Tuning a Minibinder for a Transglycosylase Surface

The surface this binder covers is a patch of short helices and loops, rich in aromatic side chains and dotted with charges. It belongs to the target, a bacterial transglycosylase SLT domain-containing protein. The binder has 76 residues and three helices. All structures and outcomes here are computed, and none has been measured.

Target sequence: MALVDCAEQAVLQWERDDAITMVAIAGAETGGSWANDAQGDHIDDLVAYVAAQQGIPAGTPAYEQLSEQYWAEYGPYACNGYTSFGPWQINTRWHYPSLEDRTGSDQPCVWRDYLFNPGGNVSMAREIWESQGLTAWTTYRLGWHYAYIDQATVAVDEALAGPPTPPPPPPPIWPPTPADFLTLPLVDVLAAPAALFPDTPAVEPPPGFH

Starting binder: MAKDIFELADEVFEKYELTDEEKEKFDLLAFVVAVEVKKRYGSLEDLYPKEKLSKEEKKEILKEFEKIVKKLRAKQ

The predicted pose of the binder on its target:
């Protein structure tokens, strides 16, 4: 479901081979969930950093105690501006000028809500891809996206085939729903109210927190 | 304004020519600083003030940011 939706967004932005790569990257960024409300693990990265400074090994009770402490203290500040969101894990700290332009707001919660919207997320991913290329995603640089290429290929090819139609001739005319499939880029162009970018809760942060 | 704070961080990145790895670690520590500044207000949705920062507030934030850079580079 989320993988299918991600592929449907990607084929509106990229041709087949690039769409496959981008869907695979989103898989690696979200740990195979492709969730629209995926949220980065900025606090887990902070815990790992502090643990390394203090010589606390992962997998020990001391590490778990540190993690619990930091999540209790920092977890309530989900809209901190440093977190990455959605299928392509767009980092608001690095992309705040574009997010301000797109939303009309300098508030990190507004940026999060925009990035939780599938059209907003894929549109930002397209902009980053155009300006920085694939190396903007660490999961691509490290080759982690390869674990998701087969799933991405199937999903992208299904999205390009469109809704299935019954056998023809005289073919029953099964009108595709092109508005459902093709409207997302147009929605990105309109200065849409928050209703077009629904709020979704934060979920599991992926490894692409850079 | 989160924009004001991020612009100050970008100035520090340029002044000290931080590497990408240093920028990532800087942002972890800058998050901690932001929380410590706002801890008493308990805002769960708005970690940053909505109004522009004053010159004095910017000076204080820059001092904290420079402490972060010193910490990152004192590892050796």
């Amino acid at each position: 479901m989320a993988l299918v939706d991600c592929a449907e967004q990607a084929v509106l932005q990229w041709e087949r081979d690039d769409a496959i790569t981008m869907v695979a990257i989103a898989g690696a960024e979200t740990g195979g969930s492709w969730a629209n409300d995926a949220q980065g693990d900025h606090i887990d990265d902070l815990v790992a950093y502090v643990a390394a400074q203090q010589g606390i090994p992962a997998g020990t009770p001391a590490y778990e105690q540190l993690s619990e402490q930091y999540w209790a203290e920092y977890g309530p500040y989900a809209c901190n501006g440093y977190t990455s969101f959605g299928p392509w894990q767009i980092n608001t700290r690095w992309h705040y000028p574009s997010l301000e332009d797109r939303t009309g707001s300098d508030q990190p919660c507004v940026w999060r809500d925009y990035l939780f919207n599938p059209g907003g997320n894929v549109s930002m991913a397209r902009e980053i891809w155009e300006s920085q290329g694939l190396t903007a995603w660490t999961t691509y640089r490290l080759g982690w996206h390869y674990a998701y290429i087969d799933q991405a290929t199937v999903a992208v090819d299904e999205a390009l085939a469109g809704p299935p139609t019954p056998p023809p001739p005289p073919p029953p005319i099964w009108p595709p729903t092109p508005a459902d499939f093709l409207t997302l880029p147009l929605v990105d162009v309109l200065a849409a109210p928050a209703a077009l970018f629904p709020d979704t809760p934060a979920v599991e942060p992926p490894p692409g927190f850079h | 304004m989160a924009k004001d704070i991020f612009e100050l961080a970008d100035e520090v990145f340029e002044k000290y020519e931080l590497t990408d790895e240093e920028k990532e670690k800087f942002d972890l520590l800058a998050f901690v600083v932001a929380v410590e500044v706002k801890k008493r207000y308990g805002s769960l949705e708005d970690l940053y003030p909505k109004e522009k920062l004053s010159k004095e507030e910017k000076k204080e934030i820059l001092k904290e940011f420079e402490k972060i850079v010193k910490k990152l580079r004192a590892k050796q």

Each step makes several swaps in the binder and is compared with the baseline, the best design so far. Residues belong to the binder unless marked as the target's.

The first step combines Glu24Leu, Leu28Ile, Glu36Asp and Tyr48Asn. Glu24 grazes the target, Leu28 lies against target His42, Asp45, Leu46 and Tyr49, Glu36 hydrogen-bonds to target Tyr74, and Tyr48 touches target Asn80 and Pro108. The set is expected to reduce affinity and is discarded. Ile28 loses target Tyr49, while the shorter Asp36 and Asn48 hold nothing steadily, so the cost may be shared.

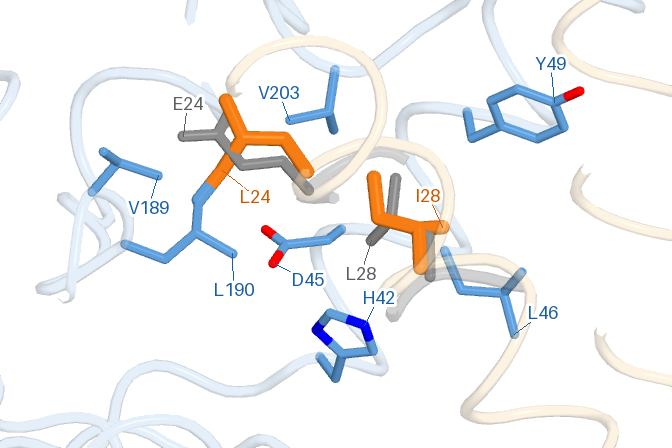
Leu28Ile and Glu24Leu with target His42, Leu46, Tyr49 and Val189; old side chains are gray, new ones orange and target residues blue. These views use one predicted model apiece and draw its polar contacts as dashes; a bond that most other predictions lack is treated as absent in the text.

Step two pairs Lys25Gln, at a second-helix contact with target Tyr49, and Tyr48His, at the loop contact with target Asn80 and Pro108. The prediction is essentially unchanged, and the baseline stays. Both contacts disappear, but the binder shifts and brings Lys38 and Lys39 against target Tyr77, which may compensate.

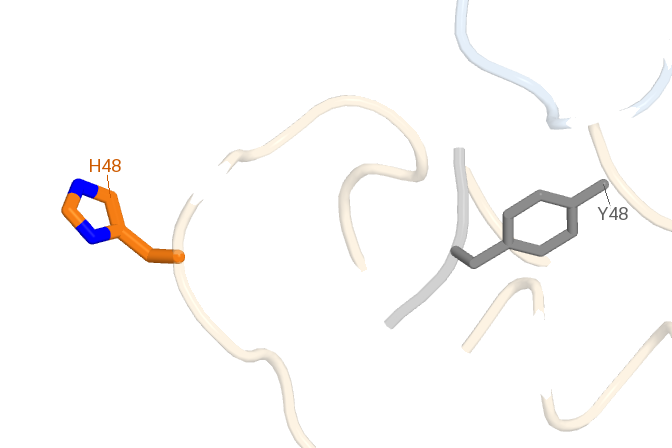
Tyr48His, with no target residue near enough to draw.

Phe6Tyr and Asp10Ser alter the first helix. Phe6 nestles among target Gly81, Tyr82, Arg93, Tyr96 and Trp111, while Asp10 forms a salt bridge with that arginine and a hydrogen bond to target Tyr96. The pair comes out far behind in the prediction. Tyr6 retains only target Arg93 and Tyr96, and Ser10 makes neither bond. The pocket probably has little room for a hydroxyl, and serine cannot replace the negative charge.

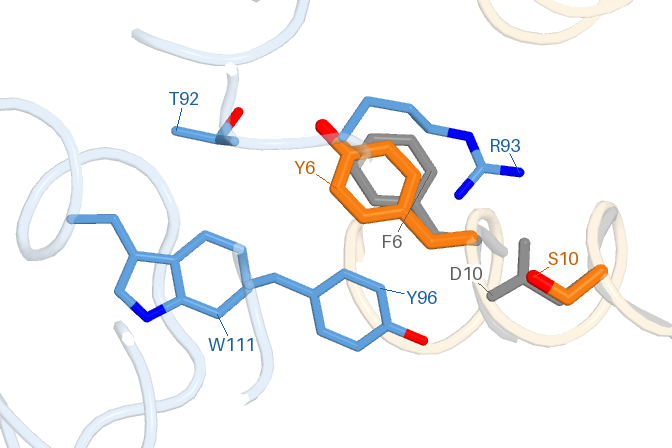
Phe6Tyr and Asp10Ser with target Arg93, Tyr96 and Trp111.

Next come Ala9Val, Phe31Tyr, Val32Leu and Leu44Gln. Ala9 and Leu44 only brush the target. Phe31 sits among target His42, Ile43, Leu46, Tyr74, Asn80 and Tyr82, and Val32 meets target Leu46 and Tyr74. Together the swaps are computed to be strongly unfavorable. Tyr31 hydrogen-bonds to target Asp41 and Asn80 but leaves target His42, Leu46 and Tyr74. Satisfying its hydroxyl may pull the ring from its nonpolar seat, though the other swaps could contribute.

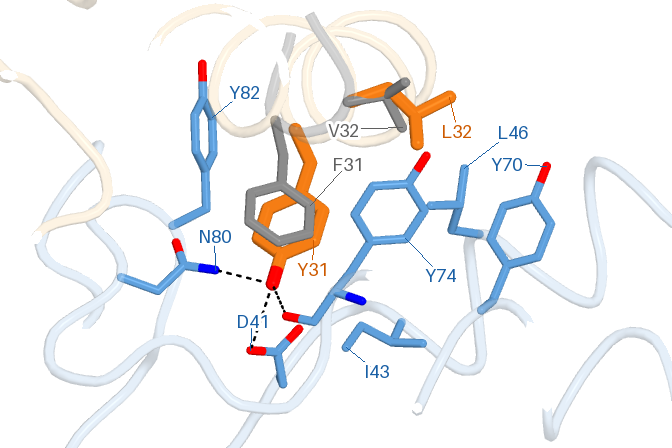
Phe31Tyr and Val32Leu with target Asp41, Leu46, Tyr74, Asn80 and Tyr82.

Step five makes Ala2Met, Glu24Ile, Tyr48Trp and Lys71Arg. Ala2 and Tyr48 both touch target Pro108, and Tyr48 also bonds to the backbone of target Asn80; the other two have little or no contact. This combination is expected to enhance affinity, and all four swaps enter the baseline. Trp48 keeps its neighbors, hydrogen-bonds to the backbone of target Cys79, and bonds through its own backbone to target Gln107. An indole offers both a broad face and a hydrogen-bond donor, making it a plausible, though unisolated, source of the gain.

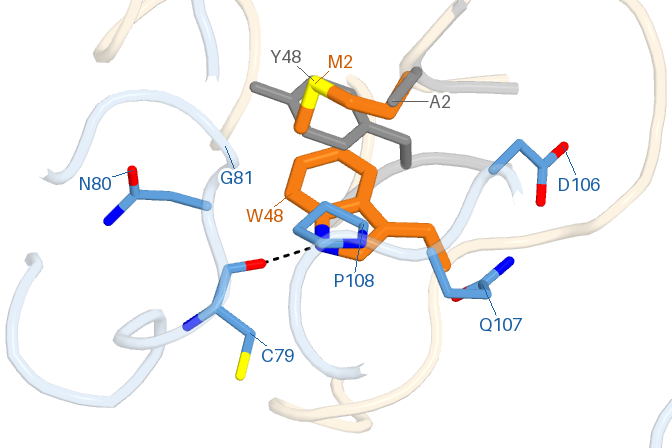
Tyr48Trp and Ala2Met with target Cys79, Asn80, Gln107 and Pro108.

Val32Phe and Val37Met follow in the second helix, where Val32 now touches target Tyr74 and Pro206 and Val37 has no lasting partner. They are expected to hurt considerably. Phe32 reaches target Leu46, but Leu28 and Leu29 lose target Tyr49, and Ala30 loses target Tyr82. The bulky ring may lever the helix out of place.

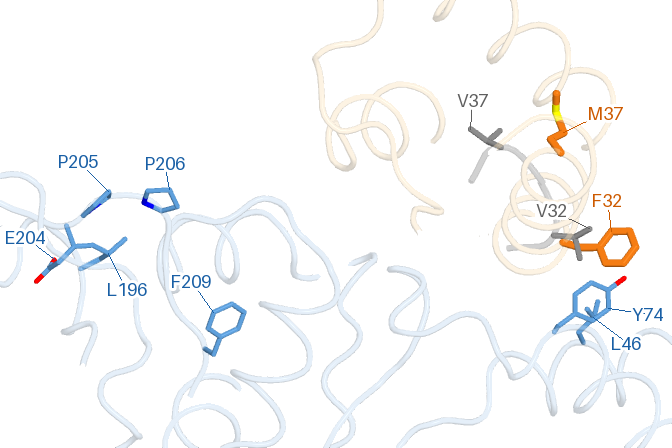
Val32Phe and Val37Met with target Leu46, Tyr74 and Pro206.

Step seven joins Val37Met to Lys39Met. Lys39 forms a salt bridge with target Glu73 and lies along target Tyr77. The variant falls far behind in the prediction, with no reliable placement on the target. Losing the positive charge is a likely cause, but Met37, shared with the previous step, is also suspect.

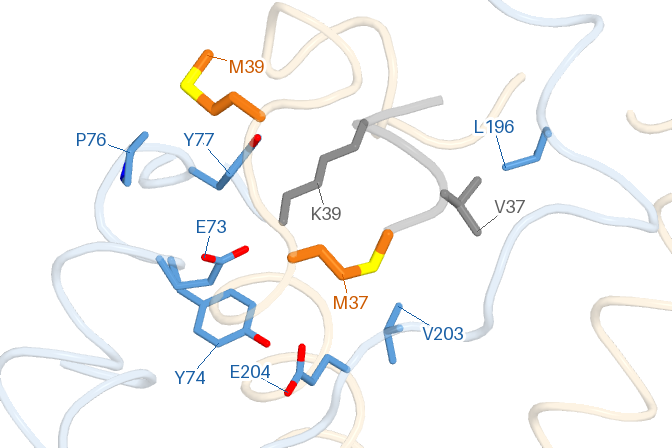
Lys39Met and Val37Met with target Glu73, Tyr74 and Tyr77.

The next swaps are Lys3Tyr, Ala30Leu, Val37Asp and Glu45His. Lys3 touches target Tyr96 and pairs with target Glu100, Ala30 faces target Tyr82, Glu45 meets target Pro76, and Val37 is free of the target. A large reduction in affinity is expected, and the binding position becomes uncertain. Tyrosine cannot keep the salt bridge, and leucine may crowd a gap suited to alanine.

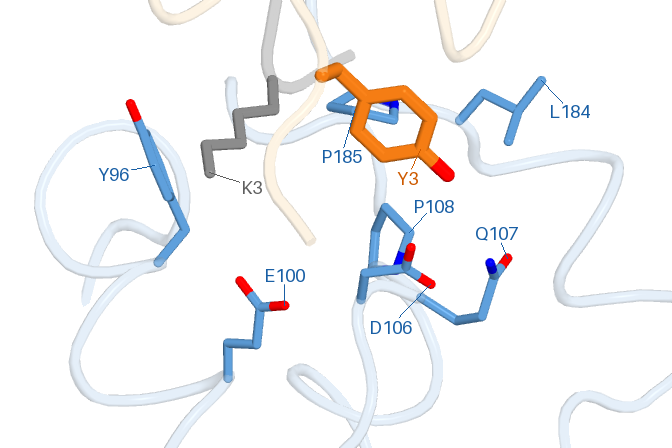
Lys3Tyr with target Tyr96, Glu100 and Pro108.

Step nine makes Glu36Asp and Glu51Ser. Glu36 sits near the like charge of target Glu73, and Glu51 has no stable contact. These modest changes are computed to be very unfavorable, leaving no dependable model of the complex. The contacts do not explain this, although aspartate keeps the negative charge and is a poorer helix former.

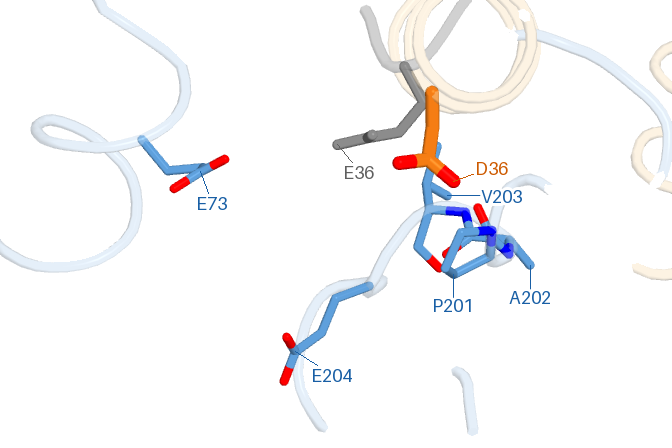
Glu36Asp with target Glu73 and Val203.

Leu47Met and Arg71His change a loop residue that skims target Gln107 and a third-helix residue with no steady partner. The pair comes out ahead in the prediction and joins the baseline. Met47 rests against target Gln107 and Thr177, His71 hydrogen-bonds to target Tyr49, and Asp46 settles against target Cys79. Methionine's flexible reach and histidine's polar ring each appear to extend the interface, and either could account for the gain.

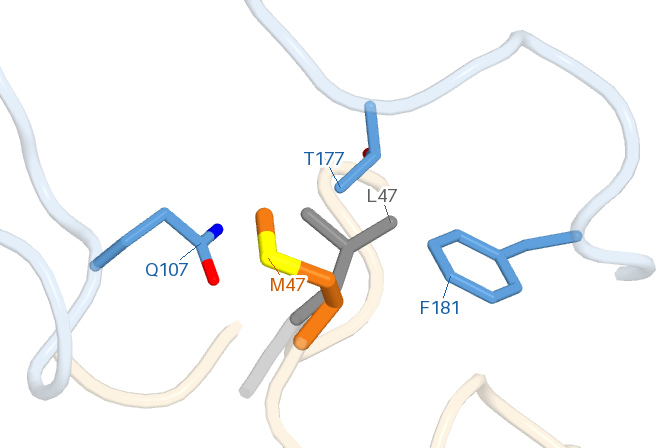
Leu47Met with target Gln107, Thr177 and Phe181.

Step eleven introduces Lys23His and Glu51Tyr. Lys23 lies on target Trp94, and Glu51 grazes target Phe181. The swaps are expected to hurt and are dropped. The new rings touch the same partners no more closely, while Met47 slips off target Gln107, a possible reason for the decline.

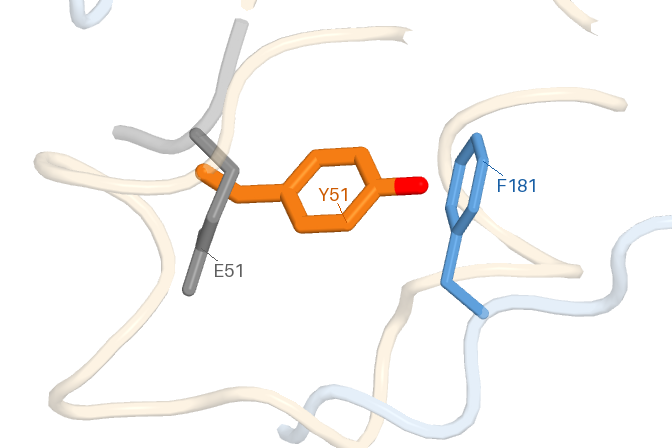
Glu51Tyr with target Phe181.

Phe31Ile, Glu36Ser, Glu57Asp and Lys67Arg come next. Phe31 fills its aromatic-lined site, Glu36 neighbors target Glu73, Glu57 touches target Leu186, and Lys67 has no partner. The result is about level in the prediction, so the baseline is retained. Ile31 keeps only target Tyr82, but Ala34 also reaches that ring and Met2 meets target Gly81. These contacts, and the removal of repulsion at position 36, may offset the loss. A ring at position 31 is apparently not essential in this setting.

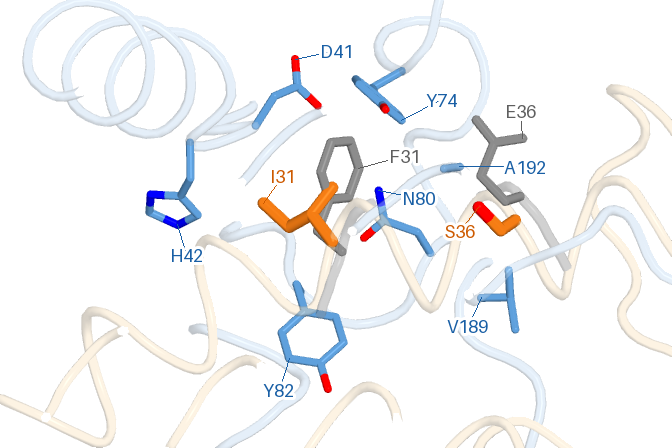
Phe31Ile and Glu36Ser with target His42, Tyr74, Asn80 and Tyr82.

Step thirteen makes Leu28Arg and Phe31Gln, replacing neighbors that both contact target Leu46 and together span the surface from target Tyr49 to target Tyr82. The pair is expected to reduce affinity sharply, and no trustworthy binding position emerges. Burying charged and polar groups on this largely nonpolar patch probably costs too much lost hydration.

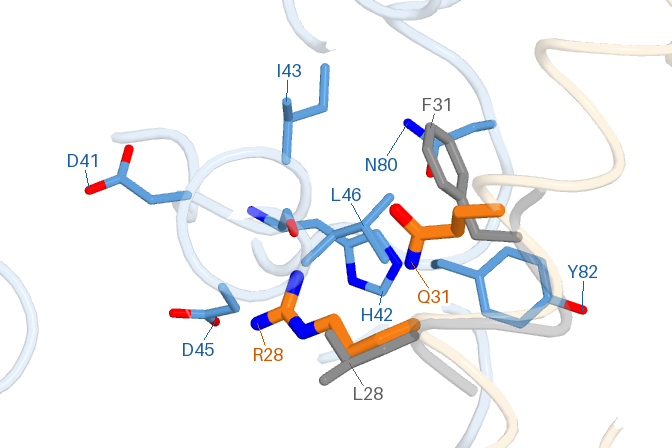
Phe31Gln and Leu28Arg with target His42, Ile43, Leu46 and Tyr82.

Glu7Asp, Glu51Ile, Glu60Val and Ile61Gln act around the periphery. Glu7 and Glu51 brush target Tyr96 and Phe181, respectively, Glu60 touches target Leu186, and Ile61 makes no steady target contact. The set is computed to be highly unfavorable. Asp7 gains hydrogen bonds to target Tyr96, but Val60 loses its partner and the shifted binder breaks the salt bridge from Lys3 to target Glu100. Gln61 might also disturb the binder's own packing.

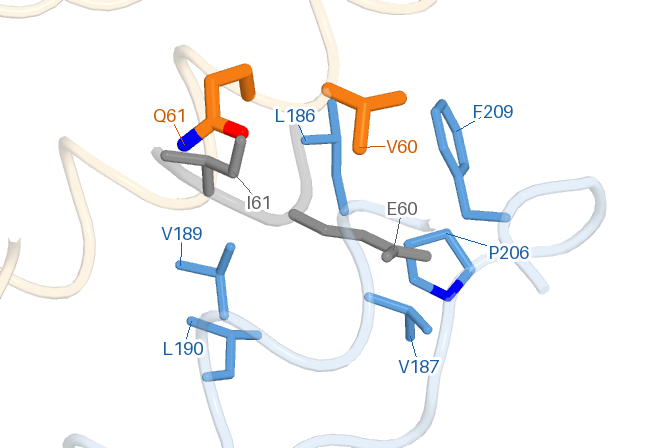
Ile61Gln and Glu60Val with target Leu186, Val187 and Leu190.

Step fifteen combines Phe6Asp, Lys39Gly, Ser43His and Met47Asn. Phe6 occupies its pocket, Lys39 pairs with target Glu73, Met47 touches target Gln107 and Thr177, and Ser43 has no partner. This design comes out far behind in the prediction and cannot be placed with confidence. Putting a charge in the pocket while removing a salt bridge likely undermines separate anchors at once.

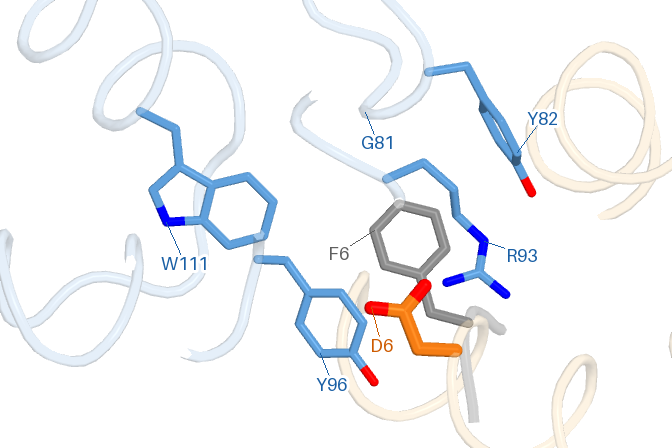
Phe6Asp with target Tyr82, Arg93, Tyr96 and Trp111.

Leu28His and Lys50Gln replace a leucine touching target Asp45, Leu46 and Tyr49 and a lysine touching target Thr177. They are computed to be unfavorable. His28 loses target Leu46, and Gln50 merely skims target Pro178. As with Ile28 and Arg28, the outcome suggests that leucine's shape and nonpolar character suit this site, although none of these swaps stands alone.

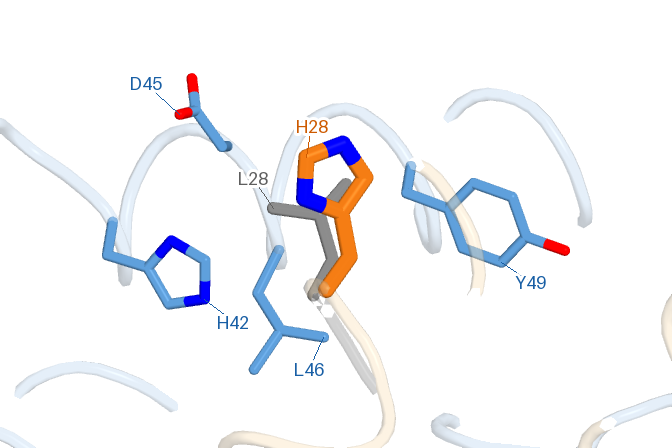
Leu28His with target His42, Asp45, Leu46 and Tyr49.

The best design in the prediction is the one from step ten. It differs from the start by Ala2Met, Glu24Ile, Leu47Met, Tyr48Trp and Lys71His.

Final binder: MMKDIFELADEVFEKYELTDEEKIKFDLLAFVVAVEVKKRYGSLEDMWPKEKLSKEEKKEILKEFEKIVKHLRAKQ

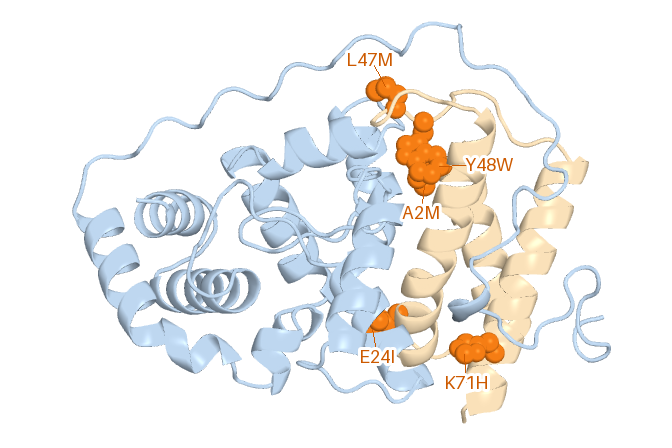
The final complex, with the target pale blue, the binder pale orange and the changed side chains as orange spheres.

For this target, the predictions favor a nonpolar center: Phe6 in the pocket by target Tyr96 and Trp111, Leu28 against target Leu46 and Tyr49, and a hydrophobic residue at 31, phenylalanine or possibly isoleucine, against target Tyr82. Small residues appear to suit positions 30 and 32. Around this center, they favor complementary charges, with Asp10 and Asp27 at target Arg93, Lys3 at target Glu100, and Lys39 at target Glu73. At the edges, the favored design has Met47 and Trp48 by target Gln107, and His71 bonding to target Tyr49.

The predictions argue against polar or charged groups at 6, 28 and 31, even an added hydroxyl, and against extra bulk at 32 or broken salt bridges. Aspartate at 36 and replacements for Val37 and Glu51 also warrant caution. Because the swaps always come in groups, each of these preferences remains an inference.